# Covering the helices and the nearby loop of an acyl carrier protein with a nanobody

The surface at stake is a patch of helix faces bordered by loops: greasy side chains sit in the middle, with polar and acidic ones around them. It belongs to the acyl carrier protein from Streptomyces, a small protein that carries growing acyl chains during biosynthesis. The binder is a nanobody. Structures and outcomes alike are computed: each verdict on binding comes from a predicted interface, never from a measurement.

Target, acyl carrier protein: MTEQLSRLVAGFVPDAAGPIAPDRTLLEHGIDSINLMNLRFEITERFGRTLPLQLLSESTVPALAAHLSADRAHDRA

Starting nanobody: QVQLQESGGGLVQAGGSLRLSCAASGNTISRYVMGWYRQAPGKERELVASIDPYDATDYADSVKGRFTISRDNAKNTVYLQMNSLKPEDTAVYYCAAPKPRSGYGSGRYSESDYYWGQGTQVTVSS

This is the structural model for those sequences.
């Protein structure tokens, strides 16, 4: 999940920032509002969750992966 | 290829209401993240409201509680209901949708990656 999410996020941040750093938030990578809303839609398409934009922008990729994995773990026993 | 045409703009007194429409042709809007943008004289174009295929919406802080974005997929149309209008809402309003992207990691979206309407003028008098 984390590697898949890193590849997805890379398509929405400035290329000049280089590879996605696991200790930097999406905001620290320079994502703007246009790309943030398009990324939220892509996350919904792939993971079935619609995240608040503020949560998305303030998260690192590993934190997002944990959020998405935690919800799947709560589905059923 | 999507073609977008805005309508519903005009002159309105402060405190009034307008409803903007964005009619789409050439493809359906049901799969796009649709947005309304505005540009006031001497300012950059800014995102006002957005709606995605799952009905997730977002609004600029300056319009929250006053503007409502909606869509009617059967009419292939997106709306912006604007209430409690202020002189600072005066701008050209644009409807926009992102062009399809080829593959992952092709770079971030910029304005050139969107289909744009021609815009409709909204003027709010004091």

Both chains are numbered sequentially from their first residue, so binder positions do not follow an antibody numbering scheme.

At the start, the binder's CDR1 and CDR2 lie over target M37, F41, T44, E45 and L53, on the helices. Its long CDR3 reaches target G11, F12, V13 and P14, then returns to I34, N35 and N38. Each design below changes the parent sequence, meaning the best design so far.

## Y54->G / Y114->L

This pair of mutations is expected to reduce affinity, so the starting nanobody remains the parent sequence. In CDR2, Y54 lies against target F41, T44 and E45 and hydrogen-bonds to E45. In CDR3, Y114 covers target I34 and hydrogen-bonds to N38. The model settles on no reliable placement for the variant, so its new contacts are unknown. Glycine has no side chain to cover F41, which probably hurts, but the two mutations can't be separated.

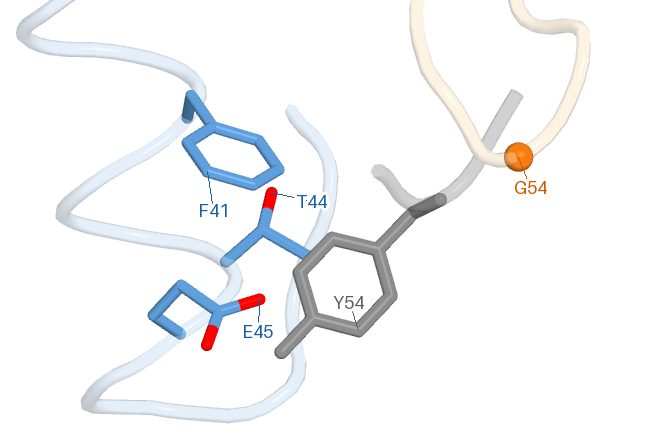
Close-up of Y54->G, with the old side chain in gray, the new one in orange and target F41, T44 and E45 in blue. These views use one predicted model apiece and draw its polar contacts as dashes; the discussion ignores those that don't recur across predictions.

## Y54->Q / Y104->F

This design comes out behind in the prediction, and the parent sequence stays. Glutamine at 54 is polar and could in principle still hydrogen-bond, but it has no aromatic ring to lay against target F41; that is a likely cost. Y104, in CDR3, rests on target R46 in the parent, and phenylalanine keeps the ring without the hydroxyl. The variant's pose is again too uncertain to show which change matters.

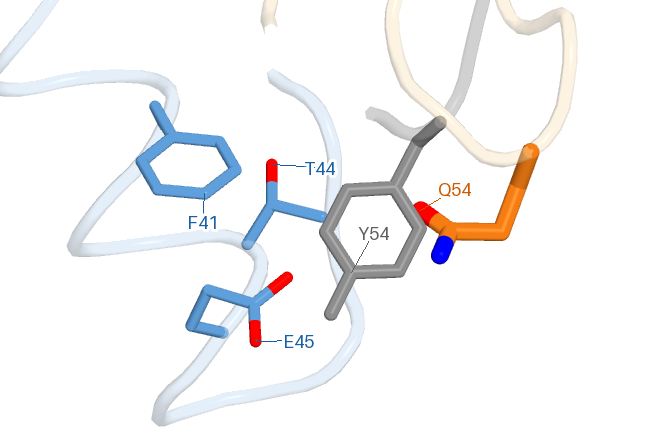
Close-up of Y54->Q with target F41, T44 and E45.

## V33->G / D52->N

The double mutant is predicted to be damaging and is not carried forward. V33, in CDR1, fills space against target M37 and F41, while D52, in CDR2, only grazes F41. Glycine removes the hydrophobic side chain at 33, plausibly leaving that greasy patch less covered. D52->N removes a charge where there is little contact to begin with. No dependable pose emerges, so this reading stays tentative.

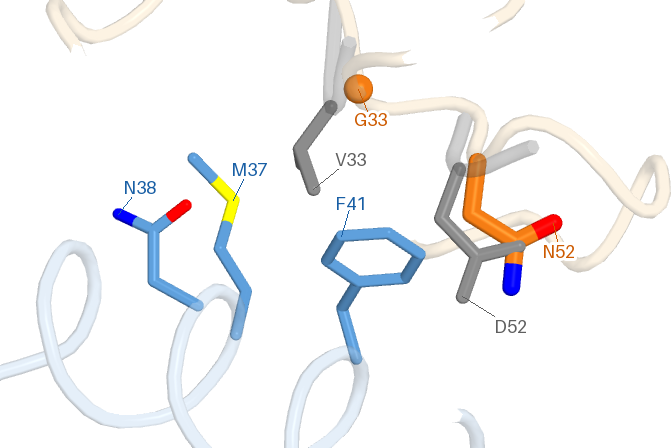
V33->G and D52->N laid onto the earlier design's pose, with target M37, N38 and F41.

## A56->F / R108->Y / Y114->F

Together these three mutations are expected to enhance affinity by a large margin, and the triple mutant becomes the parent sequence. In CDR2, A56 only skims target R40 and T50, whereas F56 packs against T50. In CDR3, R108 lies along target F12, V13 and P14; Y108 keeps those contacts, adds N35, hydrogen-bonds to D32 and pairs backbone to backbone with G11. F114 stays on I34 but gives up the hydrogen bond to N38. Binder D58 also gains contact with M37. The added aromatic surface may explain the gain, though no single mutation can claim it.

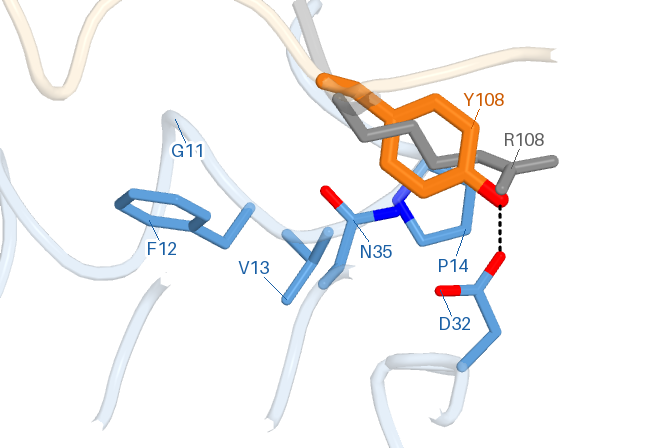
Close-up of R108->Y with target G11, F12, V13, P14, D32 and N35.

## T28->S / S106->G

This pair is predicted to be advantageous, a plain gain, and it is carried forward. Residue 28, in CDR1, has no steady contact with the target before or after. In CDR3, S106 skims target G11, and G106 lightly touches G11, V13, P14 and D15. Nearby, G107 now forms a backbone-to-backbone hydrogen bond with G11, R101 packs against G11, and V33 regains F41. Y108 gives up V13, P14 and its hydrogen bond to D32. Glycine's flexibility may help the loop settle, but that is an inference.

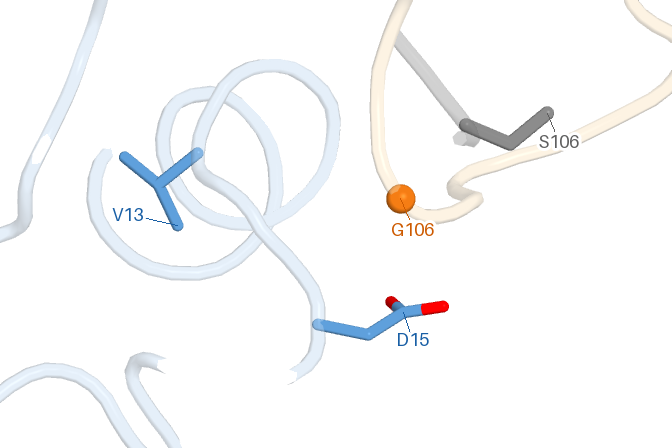
S106->G, with the old binder laid onto the new pose, and target V13 and D15.

## S50->L / G106->S

The prediction puts this design far behind, so the parent sequence is unchanged. In CDR2, S50 touches target M37; L50 reaches S33, I34 and M37. Yet the framework residue L47 loses S33 and I34, and V33 loses F41. The larger leucine may simply displace its neighbors. S106 also loses the light contacts of G106, so the damage can't be pinned on one site.

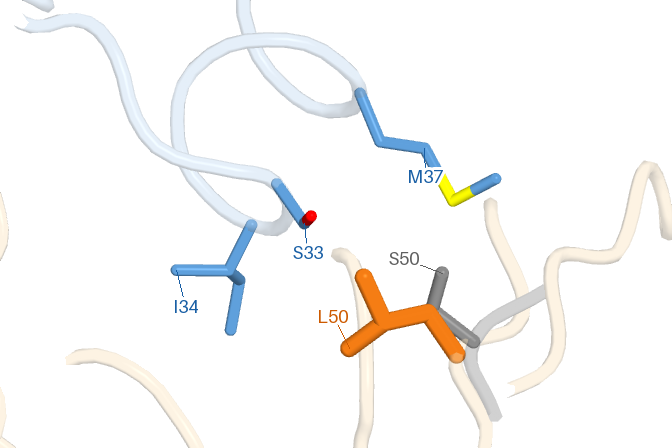
Close-up of S50->L with target S33, I34 and M37.

## D58->M / Y104->I

A large loss of affinity is expected here, and the parent sequence holds. M58, in CDR2, keeps D58's contacts with target M37 and L53 and adds S33. Residue 104 has no steady contact in the parent, and isoleucine finds none. Elsewhere, R101 comes off G11, and Y108 loses both its backbone hydrogen bond to N35 and its packing against N38. Those CDR3 losses fit the verdict, but the contacts don't explain why these mutations cause them.

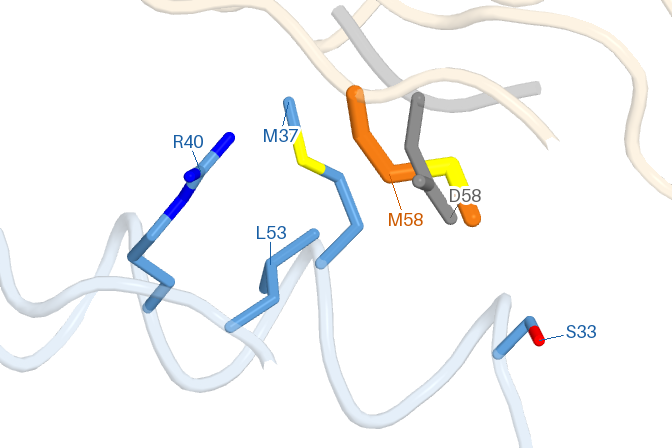
Close-up of D58->M with target S33, M37, R40 and L53.

## Y54->S / P98->Y

This one is predicted to be strongly damaging, and it is set aside. Serine keeps a hydroxyl at 54 but is far too small to span target F41, T44 and E45 as tyrosine does, a probable weakness. P98, in CDR3, makes only slight contact with N38, and tyrosine is much bulkier. With no trustworthy pose for the variant, the effect of P98->Y is unclear.

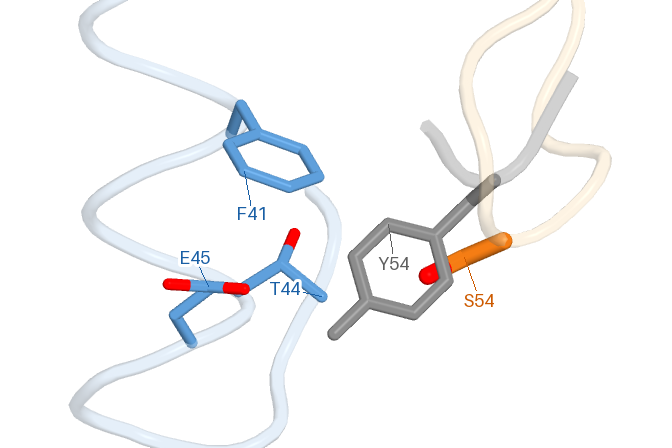
Close-up of Y54->S with target F41, T44 and E45.

## Y54->H / R101->S / G107->M

The triple mutant falls far behind in the prediction, leaving the parent sequence in place. Histidine at 54 is still a ring, but a smaller one. In the parent, the R101 side chain hydrogen-bonds to the backbone of target G11, and G107 pairs with G11 through its own backbone. Serine is much shorter than arginine and probably can't reach as far. The model gives no firm pose, so the three effects stay tangled.

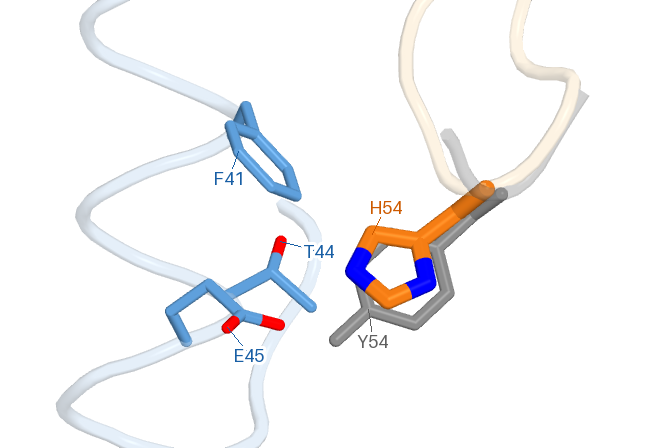
Y54->H laid onto the earlier design's pose, with target F41, T44 and E45.

## R31->M / Y109->M

Affinity is expected to drop sharply, and the parent sequence survives. R31, in CDR1, forms a salt bridge with target E45; uncharged methionine can't, and only brushes F41. In CDR3, the Y109 side chain hydrogen-bonds to the backbone of F12 and packs around F12, V13, P14, D32 and N35. M109 instead covers F12, N35 and N38, with a backbone hydrogen bond to N35. Y108 shifts toward V13 and P14, and G107 loses its bond to G11. The lost charge pairing is a likely part of the cost, alongside the rearranged loop.

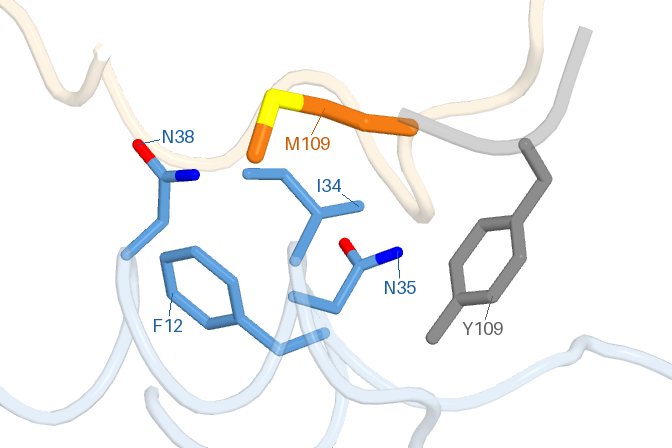
Y109->M, with the old binder laid onto the new pose, and target F12, I34, N35 and N38.

## Y54->K / R101->K

This double mutant is predicted to be less favorable, by a plain margin, and is not adopted. K54 keeps F41 but loses T44 and E45, and no salt bridge to E45 appears despite the opposite charges. K101 retains arginine's positive charge, yet only grazes G11 and loses the hydrogen bond to its backbone. V33 also drops F41. Lysine's lack of an aromatic ring probably counts against it at 54, but either site could contribute.

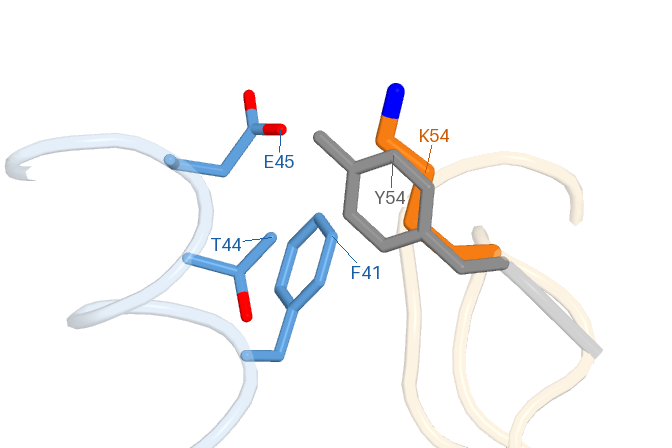
Close-up of Y54->K with target F41, T44 and E45.

## P53->I / G107->V / Y108->D

The prediction marks this combination as severely damaging; the parent sequence remains. P53, in CDR2, sits against target F41. Y108 packs on F12, N35 and N38 and holds N35 through a backbone hydrogen bond. Aspartate is small and charged, so it likely covers F12 poorly. The pose is unreliable, and neither P53->I nor G107->V can be judged separately.

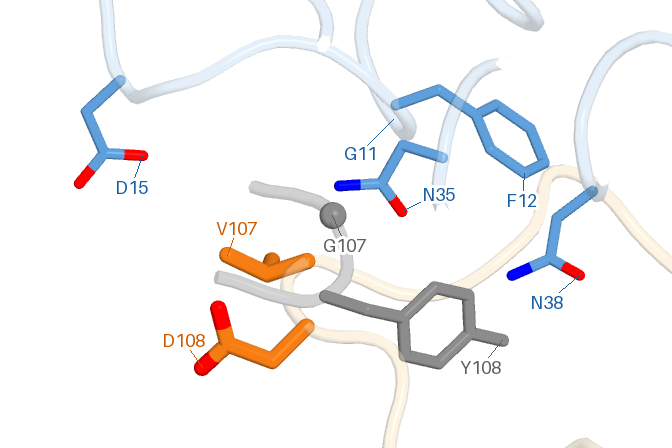
Close-up of Y108->D and G107->V with target G11, F12, D15, N35 and N38.

## Y104->F / G107->S / Y109->V

These mutations are expected to weaken binding greatly, so nothing changes in the parent sequence. Residue 104 has no steady partner to lose. At 109, valine has neither the ring that fills the space around F12, V13 and P14 nor a hydroxyl to hydrogen-bond with the F12 backbone, a plausible reason for the drop. Serine at 107 could still offer its backbone to G11, but no convincing pose shows whether it does.

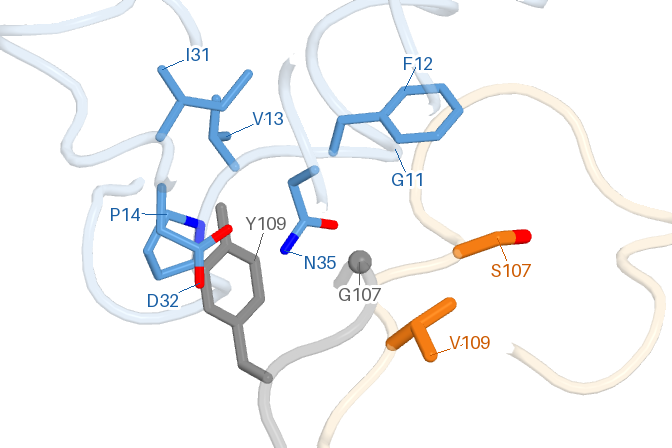
Y109->V and G107->S laid onto the earlier design's pose, with target G11, F12, V13, P14, I31, D32 and N35.

## F56->L / G106->V / F114->Y

This design lands far behind in the prediction and goes no further. L56 leaves target T50 and packs against R40 instead. V106 keeps only a light touch on G11. Y114 stays on I34 without regaining a hydrogen bond to N38. Farther away, Y109 loses its hydrogen bond to the F12 backbone, R101 comes off G11, and Y54 loses its packing on E45. Leucine's lack of an aromatic ring may matter at 56, but the losses are spread too widely to assign.

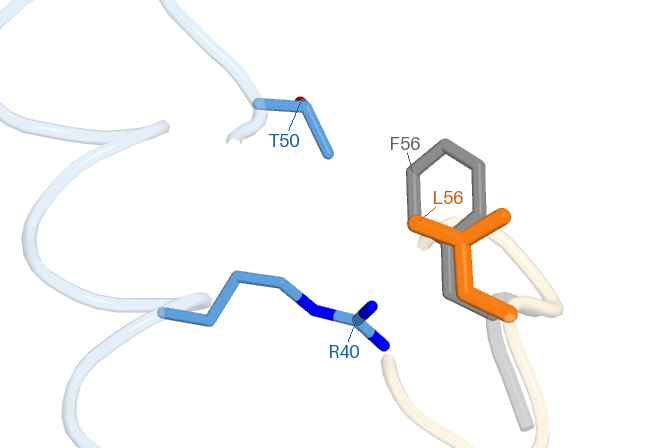
Close-up of F56->L with target R40 and T50.

## Y54->H / Y108->L

A steep fall in affinity is predicted, and the parent sequence stands. H54 still contacts F41 and T44 and still hydrogen-bonds to E45. L108 keeps the backbone hydrogen bond to N35 and its contact with N38, but loses F12 and N35 as packing partners. R31 also loses its salt bridge with E45, while Y109 gains a hydrogen bond to the D32 backbone. Losing an aromatic side chain beside F12 is a reasonable suspect.

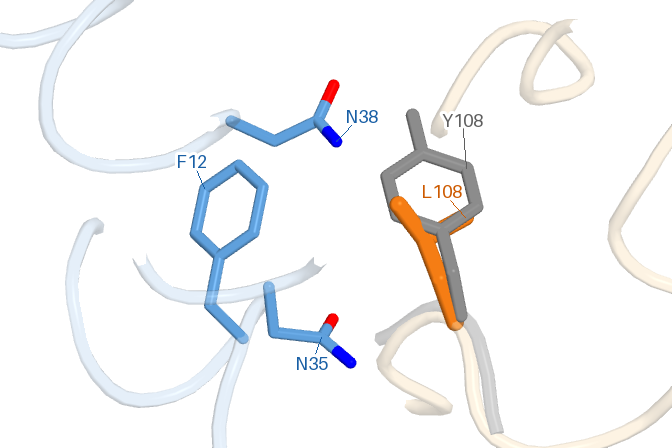
Close-up of Y108->L with target F12, N35 and N38.

## D58->N / Y104->L / Y109->H

The triple mutant is expected to bind much less well, and the parent sequence is kept. N58 preserves D58's contacts with M37 and L53, and L104 touches nothing steadily, as before. The visible change is at 109: histidine packs only on V13 and hydrogen-bonds to the backbone of G11 rather than F12. R101 loses its own hydrogen bond to that G11 backbone. Histidine's smaller ring probably covers less of this loop, though the companion mutations can't be cleared.

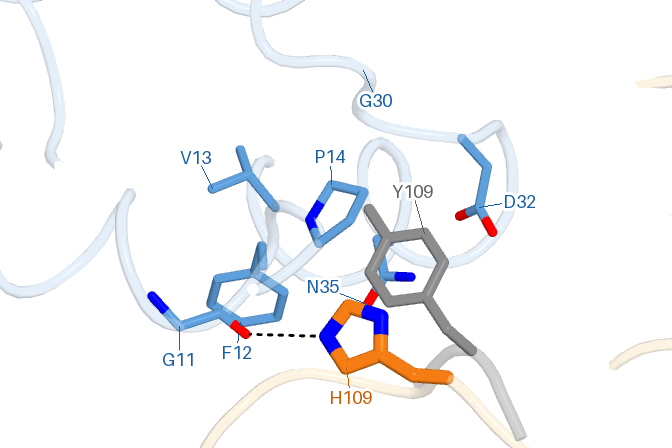
Close-up of Y109->H with target G11, F12, V13, P14, G30, D32 and N35.

## V33->D / F114->N

This pair is predicted to be highly unfavorable and is dropped. V33 sits against target M37, N38 and F41, and F114 lies on I34. Aspartate brings a charge, and asparagine a polar group, to places where the parent offers hydrophobic side chains; that mismatch is the likely problem. No pose is secure enough to show what replaces the old contacts.

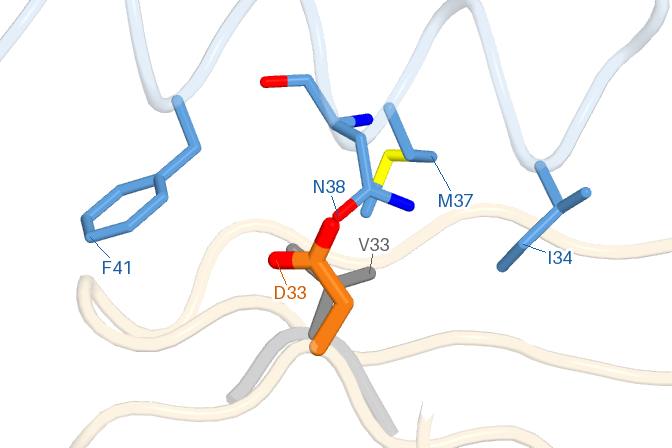
V33->D laid onto the earlier design's pose, with target I34, M37, N38 and F41.

## R31->K / Y104->S / Y109->A

The design comes out well behind in the prediction, so the parent sequence stays as it is. Lysine at 31 keeps the positive charge that could pair with target E45. Alanine at 109, however, removes nearly all of the side chain that packs around F12, V13, P14, D32 and N35, which probably costs a good deal. Y104->S alters a residue without steady contact. The uncertain pose leaves the share of each mutation open.

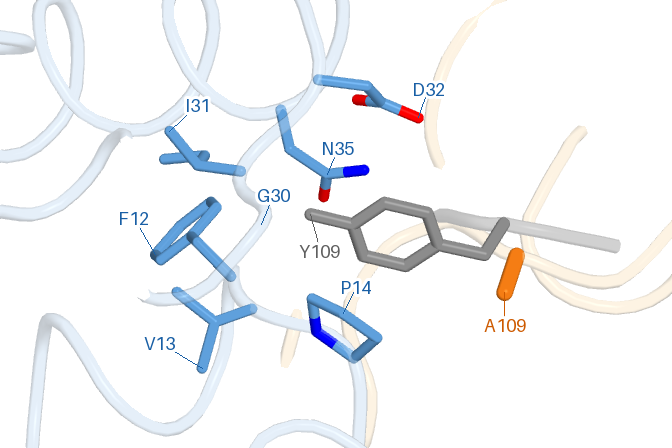
Close-up of Y109->A with target F12, V13, P14, G30, I31, D32 and N35.

## The design that leads

The overall best is the parent sequence established by T28->S / S106->G on top of A56->F / R108->Y / Y114->F. It is predicted to bind far better than the starting nanobody, with a confident modelled interface.

Final nanobody: QVQLQESGGGLVQAGGSLRLSCAASGNSISRYVMGWYRQAPGKERELVASIDPYDFTDYADSVKGRFTISRDNAKNTVYLQMNSLKPEDTAVYYCAAPKPRSGYGGGYYSESDFYWGQGTQVTVSS

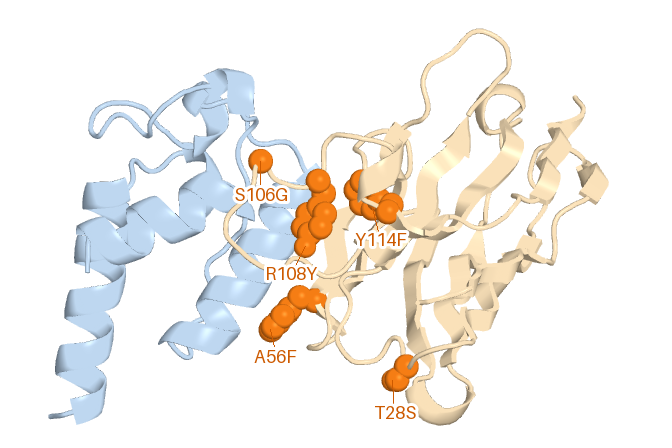
The whole final complex, with the target in pale blue, the binder in pale orange and the side chains that differ from the start as orange spheres.

## What this target wants from a binder

The predictions favor aromatic side chains at both ends of the site. Binder Y54 suits target F41, T44 and E45: glycine, glutamine, serine, histidine and lysine all appear in losing designs, even where histidine keeps most of the contacts. Around target F12 and its loop, they favor tyrosine at 108 and 109; no replacement tried at either position in the leading design holds up. Every one of these tests includes other mutations, so the pattern is suggestive rather than proven.

Between those ends, the helix surface calls for modest hydrophobic side chains. Valine at 33 fits M37 and F41, and phenylalanine at 114 fits I34, apparently without needing a hydrogen bond to N38. Phenylalanine at 56 belongs to the leading design, but its own share is unresolved. Small serine at 50 looks safer than leucine, which adds contacts yet appears in a much weaker design.

For polar contacts, keep arginine at 31 facing E45 and at 101 facing the G11 backbone; lysine is no proven substitute at either. Glycine at 106 and 107 is also the cautious choice. Avoid trimming the tyrosines, putting charge against M37 and F41, or assuming that an extra contact means better predicted binding.